Scientist: The target is an anti-anti-sigma factor from Kineococcus.

Target sequence: MTTTTMSTEIPGPALRVRVLSTPSRRTVLLDGEFEAGSADLVRTTVGHLLHPGREVVLDLGHVTFCDVPACNALFACAHDARDVGARLELVHVGDFHRRVFALVGLDAVLPVDGHRRGVCAAGSLEAAG

Starting minibinder: GPADVEIRVEIEGNDVVVRARPAGSDRYDFEIRLNAKRRLSELFADGEVDQLRRWAERSVDKWLRRIPGASEEQKERARERFREELDRLLERLR

A model of the two together, with the target as the first chain:
Amino acid sequence: MTTTTMSTEIPGPALRVRVLSTPSRRTVLLDGEFEAGSADLVRTTVGHLLHPGREVVLDLGHVTFCDVPACNALFACAHDARDVGARLELVHVGDFHRRVFALVGLDAVLPVDGHRRGVCAAGSLEAAG
Amino acid sequence: GPADVEIRVEIEGNDVVVRARPAGSDRYDFEIRLNAKRRLSELFADGEVDQLRRWAERSVDKWLRRIPGASEEQKERARERFREELDRLLERLR
Repeated sequence: MTTTTMSTEIPGPALRVRVLSTPSRRTVLLDGEFEAGSADLVRTTVGHLLHPGREVVLDLGHVTFCDVPACNALFACAHDARDVGARLELVHVGDFHRRVFALVGLDAVLPVDGHRRGVCAAGSLEAAG
Repeated sequence: GPADVEIRVEIEGNDVVVRARPAGSDRYDFEIRLNAKRRLSELFADGEVDQLRRWAERSVDKWLRRIPGASEEQKERARERFREELDRLLERLR
């Protein structure tokens, strides 16, 4: 039997998103493939958690693939965090994706595993104080 | 036709930017921006360059599948053009 998609039902996302709260932060856990189909979900989830003086941690430890649209979504999240004065960082990024993020410049706009590339980024440069 | 893909490679300061859009679109909605001062050897071992190429090609494939009405022939032309531009870009960053 050949299966053909004949409905307008939207397939479920390839990425699962969970939010964990501790006294000190909000952690957004991503599990699966982070790609164009989940970009809006991730940006919206992060956006709802952004607040002045709050730290939001986006945990990529279970992300198996993060493509170009996903990188663009992360840039957008960084911009959103800057706009409201919130702190956003990425953690548990796999070695390959960390190098991709460095190549595309994402590490210049938000910390990746505690490091942010830039001249005046807070906490990363001695001259910035 | 309207399902064709336009790909442009532009230099913006220290960045090389590969942009793509469906023909007829008024904006580019797929963009790879790479810092031209970066050396691939600082970021990727020799075997990882093939992984980077596959990553970029998979990203384009996923994006192409979302273009309404694009034929498989149109997608294949876009993949080949993208592959050519990616090869030039990666050589530039060596």

Every structure and outcome here is computed, and none has been measured.

What happens with L34I, L43R, F44L and W55Y? Binder Leu34, Leu43 and Phe44 all touch target Leu103, while Trp55 lies against target Phe65, Val68, Phe96 and Val100.

Colleague: They bring a large predicted loss, and the starting design remains the running best. No reliable pose emerges. Shrinking two aromatics and putting a charge on a nonpolar patch could each hurt, but their effects can't be separated.

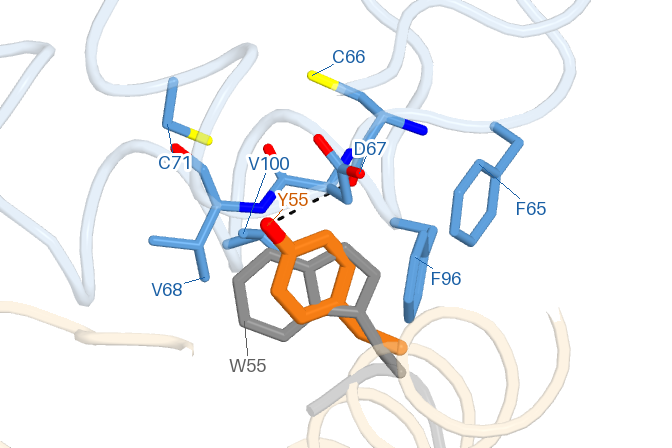
W55Y near target Phe65, Val68 and Phe96, with the old side chain gray, the new one orange and target residues blue. Each close-up shows one of several predicted models, with close polar atoms joined by dashes; the text follows the consensus of the predictions, so the two can differ.

Scientist: And N35D with R38I? Binder Asn35 grazes target Leu103. Arg38, in a loop, hydrogen-bonds to the target's Ala102 backbone and pairs with its Asp107, but sits near its Arg117.

Colleague: Computed binding goes up, and both replacements are kept. Ile38 rests on target Leu103, while Asp35 lies near target Glu126, a like charge. Gaining nonpolar contact and removing repulsion between the arginines may outweigh the lost salt bridge.

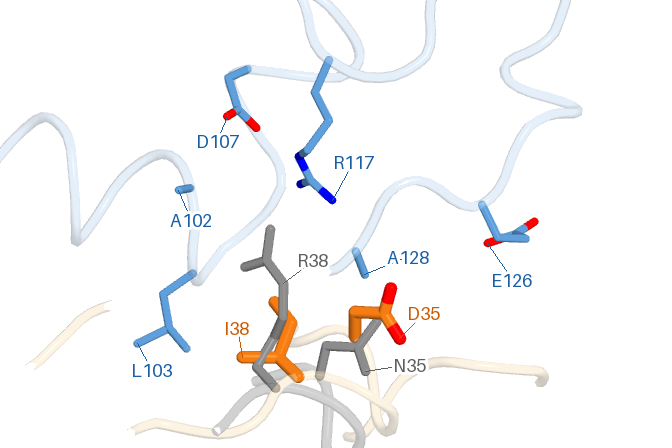
R38I and N35D near target Ala102, Leu103, Asp107 and Arg117.

Scientist: What about F30Y and E31A, in the binder's third strand? Phe30 covers target Val68 and Pro69, and the Glu31 backbone hydrogen-bonds to target Asn72.

Colleague: Predicted binding is sharply reduced. Tyr30 only brushes target Pro69, and Ala31 loses the hydrogen bond. The added hydroxyl may suit this nonpolar spot poorly, or alanine may loosen the strand.

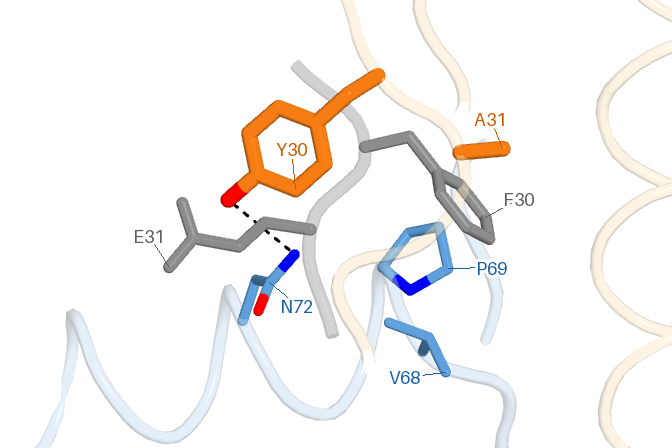
F30Y and E31A beside target Val68, Pro69 and Asn72.

Scientist: How do L43D and S59K fare? Binder Leu43 contacts target Ala102 and Leu103. Ser59, on the first helix, sits against target Asp67 and hydrogen-bonds to the Val68 backbone.

Colleague: The pair is predicted to weaken binding greatly, leaving no dependable pose. Aspartate would put a charge against nonpolar side chains, and lysine probably needs more room than serine's site offers.

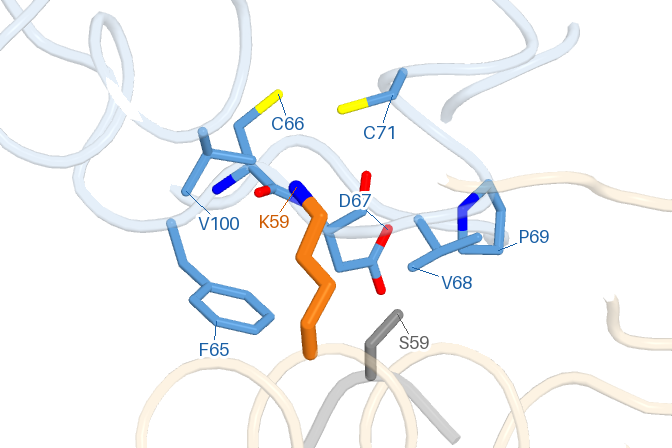
S59K overlaid on the earlier pose, among target Asp67, Val68 and Pro69.

Scientist: Take D15F, E31V, I38V and Q51E. Binder Asp15 has no lasting contact, Glu31 bonds to target Asn72, Ile38 touches target Leu103, and Gln51 touches target Phe96.

Colleague: This is a predicted gain, and all four join the running best. Phe15 skims target Phe75, Val104 and Gly105, and the other three preserve their contacts. Binder Asp35 now forms a backbone-to-backbone hydrogen bond with target Leu103 and a salt bridge with target Arg117. Valine favors strands, so Val31 may steady this edge, though no replacement can be singled out.

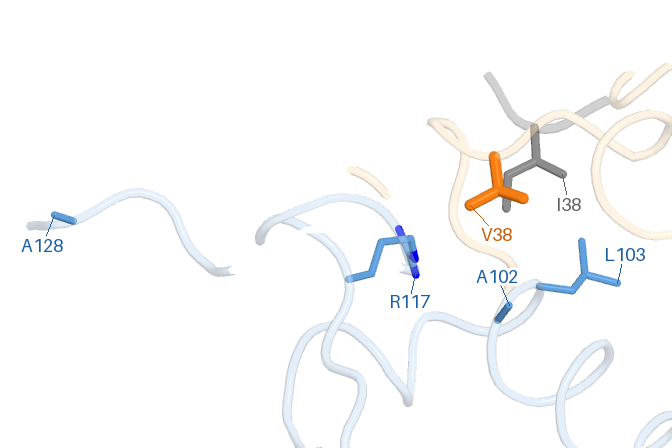
I38V near target Ala102, Leu103 and Arg117.

Scientist: What do L40F and F44M do? In the binder's loop, Leu40 meets target Leu103, and Phe44 spans target Phe96, Arg99 and Val100.

Colleague: Computed binding goes down. Phe40 still reaches target Leu103, but Met44 retains only target Arg99. A flexible chain probably covers that patch less well than a broad ring.

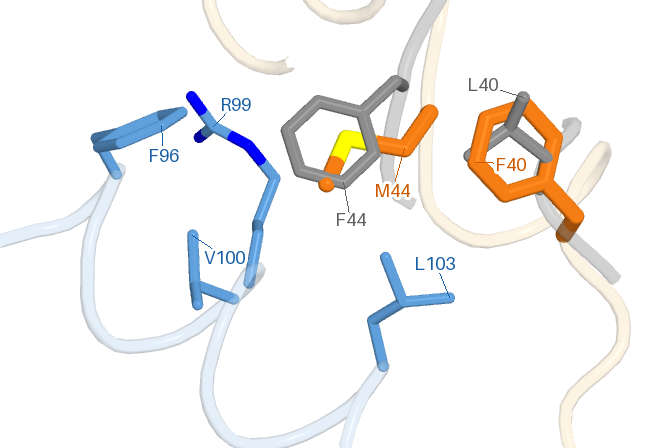
F44M and L40F with target Phe96, Arg99, Val100 and Leu103.

Scientist: Consider F15K, V31R, D35S and L90F. Binder Phe15 lightly touches the target, Val31 and Asp35 make their backbone bonds, Asp35 also pairs with target Arg117, and Leu90 has no steady contact.

Colleague: The predicted loss is large. Both backbone bonds survive, but Ser35 gives up the salt bridge and the contact with target Gly105, and Lys15 merely grazes target Glu126. Losing an acid while adding two positive charges may be unfavorable with target Arg117 nearby.

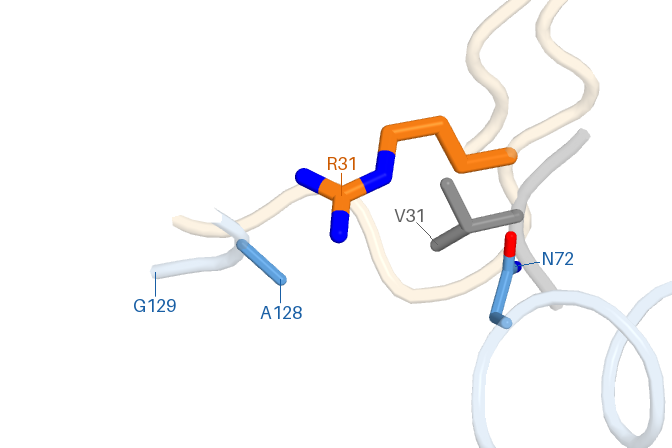
V31R beside target Asn72.

Scientist: And F30L, V31E, D35N and R66H? Binder Phe30 lies on target Val68 and Pro69, Val31 bonds to target Asn72, Asp35 pairs with target Arg117, and Arg66 brushes target Ala36.

Colleague: Predicted binding is reduced. Leu30 scarcely reaches target Val68, Asn35 lacks the salt bridge, and His66 makes no steady contact. The backbone bonds at binder positions 31 and 35 persist, so the missing ring or charge seems a likelier cause.

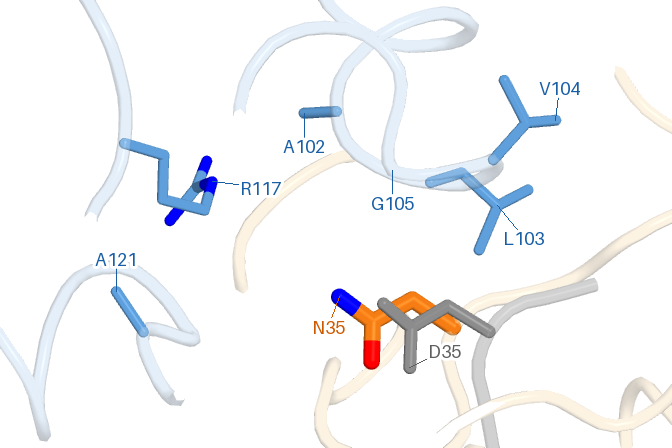
D35N near target Leu103, Gly105 and Arg117.

Scientist: What comes of V9A and R33Q? Binder Val9 makes no regular target contact, and Arg33 hydrogen-bonds to target Asn72.

Colleague: Predicted binding is essentially unchanged, so neither is carried forward. Gln33 trades that bond for light contact with target Phe75 and Val104, which suggests the arginine's bond is dispensable.

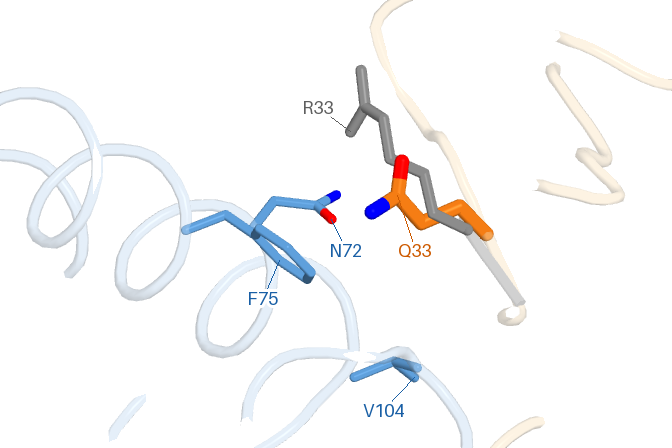
R33Q with target Asn72, Phe75 and Val104.

Scientist: Suppose R33Q comes with D29P, I32L and K37R. Binder Arg33 bonds to target Asn72, Ile32 touches target Val68, and neither Asp29 nor Lys37 has a steady partner.

Colleague: That combination is predicted to strengthen binding and becomes the running best. Gln33 lies on target Phe75 and hydrogen-bonds to the Val104 backbone. Leu32 stays on target Val68, Arg37 reaches target Leu125, and Pro29 grazes target Asn72. Binder Ser59 also gains a hydrogen bond to target Asp67. Since R33Q made little difference earlier, the benefit probably depends on its companions.

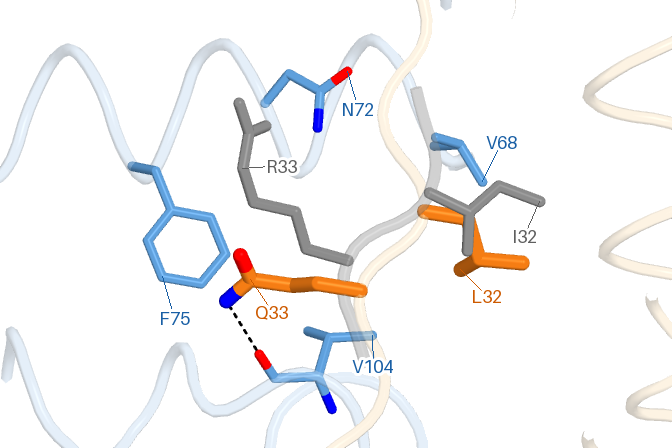
R33Q and I32L near target Val68, Asn72, Phe75 and Val104.

Scientist: How about D35N, V38E, E51Q and S59T? Binder Asp35 and Val38 engage target Leu103, Glu51 touches target Phe96, and Ser59 hydrogen-bonds to target Asp67 and Val68.

Colleague: Computed binding falls steeply. Asn35 and Gln51 maintain their contacts, but Glu38 leaves target Leu103 and Thr59 loses both hydrogen bonds. Glutamate is a poor partner for leucine, and threonine's extra methyl may turn its hydroxyl out of place.

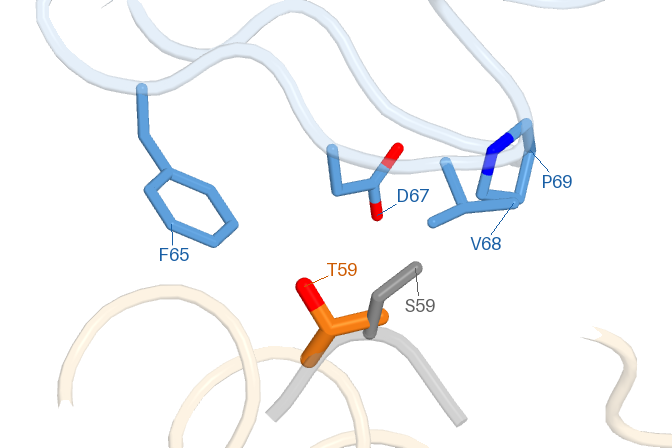
S59T beside target Phe65, Asp67, Val68 and Pro69.

Scientist: What about I11R, Q33R, V38I and E85L? Binder Gln33 contacts target Phe75 and Val104, Val38 contacts target Leu103, and Ile11 and Glu85 have no steady contacts.

Colleague: Computed binding stays about level, and the running best stands. Arg33 touches the target only lightly, Ile38 holds target Leu103, and the other two remain unengaged. Either branched nonpolar residue seems to serve at binder position 38.

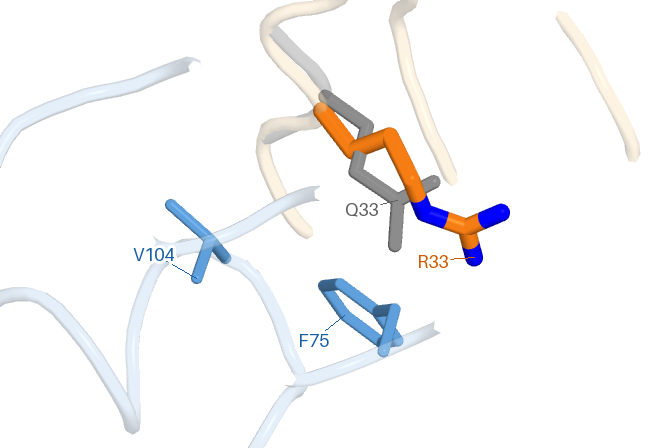
Q33R with target Phe75 and Val104.

Scientist: Then R37M, F44R, E51L and R66H? Binder Arg37 touches target Leu125, Phe44 covers target Phe96, Arg99 and Val100, Glu51 touches target Phe96, and Arg66 touches target Ala36.

Colleague: They are predicted to weaken binding severely. The pose moves, and Met37, Arg44 and His66 all lose contact, although Leu51 spreads over the patch Phe44 occupied. Arginine at binder position 44 plausibly suffers from both the nonpolar surface and the like charge of target Arg99.

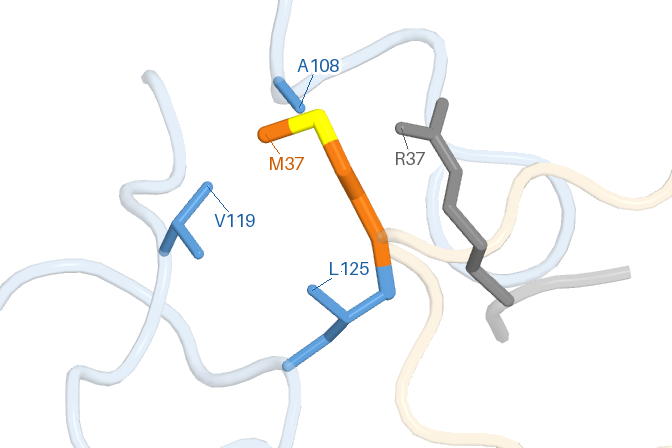
R37M near target Val119 and Leu125, with the old binder overlaid on the new pose.

Scientist: What follows from Q33R, D35L, L43A and R58K? Binder Gln33 and Asp35 bond to the target backbone at Val104 and Leu103, Leu43 contacts target Ala102 and Leu103, and Arg58 pairs with target Glu33.

Colleague: A large predicted loss follows, with the binder repositioned. Arg33 bonds through its backbone to target Asn72, Leu35 moves onto target Phe75, Ala43 hardly touches target Arg99, and Lys58 keeps target Phe65 but loses the salt bridge. Arg33 was tolerated before, so the other three are more suspect.

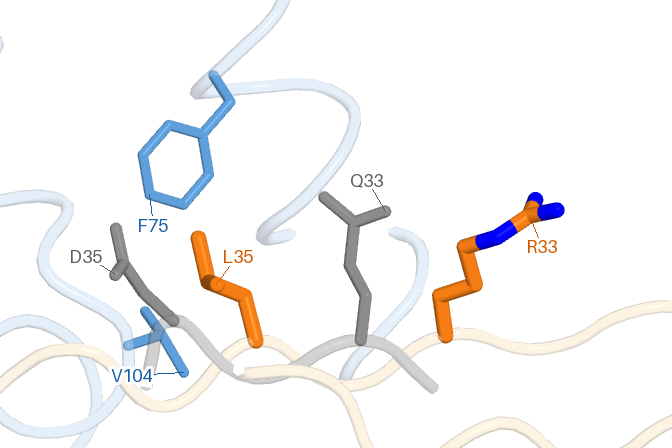
D35L and Q33R near target Phe75 and Val104, with the old binder overlaid on the new pose.

Scientist: And V31Y with L32Y? The binder's Val31 backbone bonds to target Asn72, and Leu32 rests on target Val68.

Colleague: Predicted binding is much reduced. Tyr31 loses the bond, and Tyr32 takes up target Val68 and Pro69 while binder Phe30 loses both. The bulky rings appear to push the strand out of position.

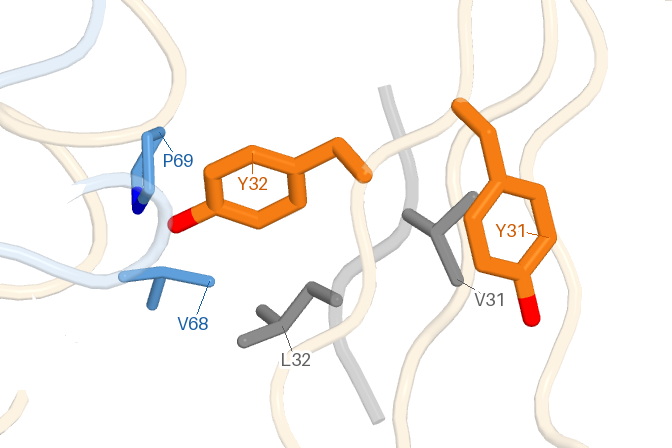
L32Y and V31Y near target Val68 and Pro69, with the old binder overlaid on the new pose.

Scientist: How do F15W, F30L, R37K and L52Y fare? Binder Phe15 touches target Gly105, Phe30 target Val68 and Pro69, Arg37 target Leu125, and Leu52 target Leu103.

Colleague: Computed binding drops a long way, and no trustworthy pose remains to explain why. Tyr52 might crowd target Leu103, and Leu30 also featured in an earlier predicted loss.

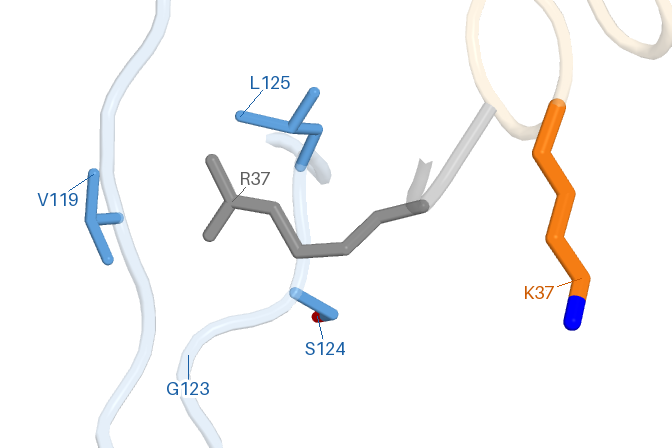
R37K overlaid on the earlier pose, near target Val119 and Leu125.

Scientist: Which design comes out best overall?

Colleague: The one carrying D15F, D29P, E31V, I32L, R33Q, N35D, K37R, R38V and Q51E. Its modelled interface is confident, and its predicted binding is far better than the starting design's.

Final sequence: GPADVEIRVEIEGNFVVVRARPAGSDRYPFVLQLDARVRLSELFADGEVDELRRWAERSVDKWLRRIPGASEEQKERARERFREELDRLLERLR

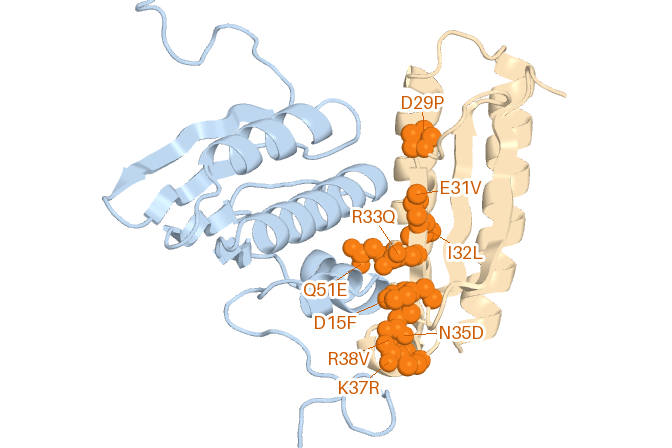
The final complex, with the target pale blue, the binder pale orange and side chains that differ from the start as orange spheres.

Scientist: So what does this target want from a binder?

Colleague: The predictions favor nonpolar cover in two areas, though grouped replacements leave individual contributions uncertain. Around target Val68 and Pro69, that means binder Phe30 and a leucine or isoleucine at 32. Across target Phe96, Val100 and Leu103, it means binder Leu34, Leu40, Leu43, Phe44, Leu52 and valine or isoleucine at 38, with Trp55 bridging the two areas.

Polar contacts appear to hold the alignment. The favored binder has backbone bonds from Val31 and Asp35, a small Ser59 bonding to target Asp67 and Val68, and Arg58 and Lys62 paired with target Glu33. Position 33 accepts glutamine or arginine.

The predictions argue against charges at binder positions 38, 43 and 44, smaller side chains at 30, 43, 44 and 55, and added bulk at 32, 52 and 59.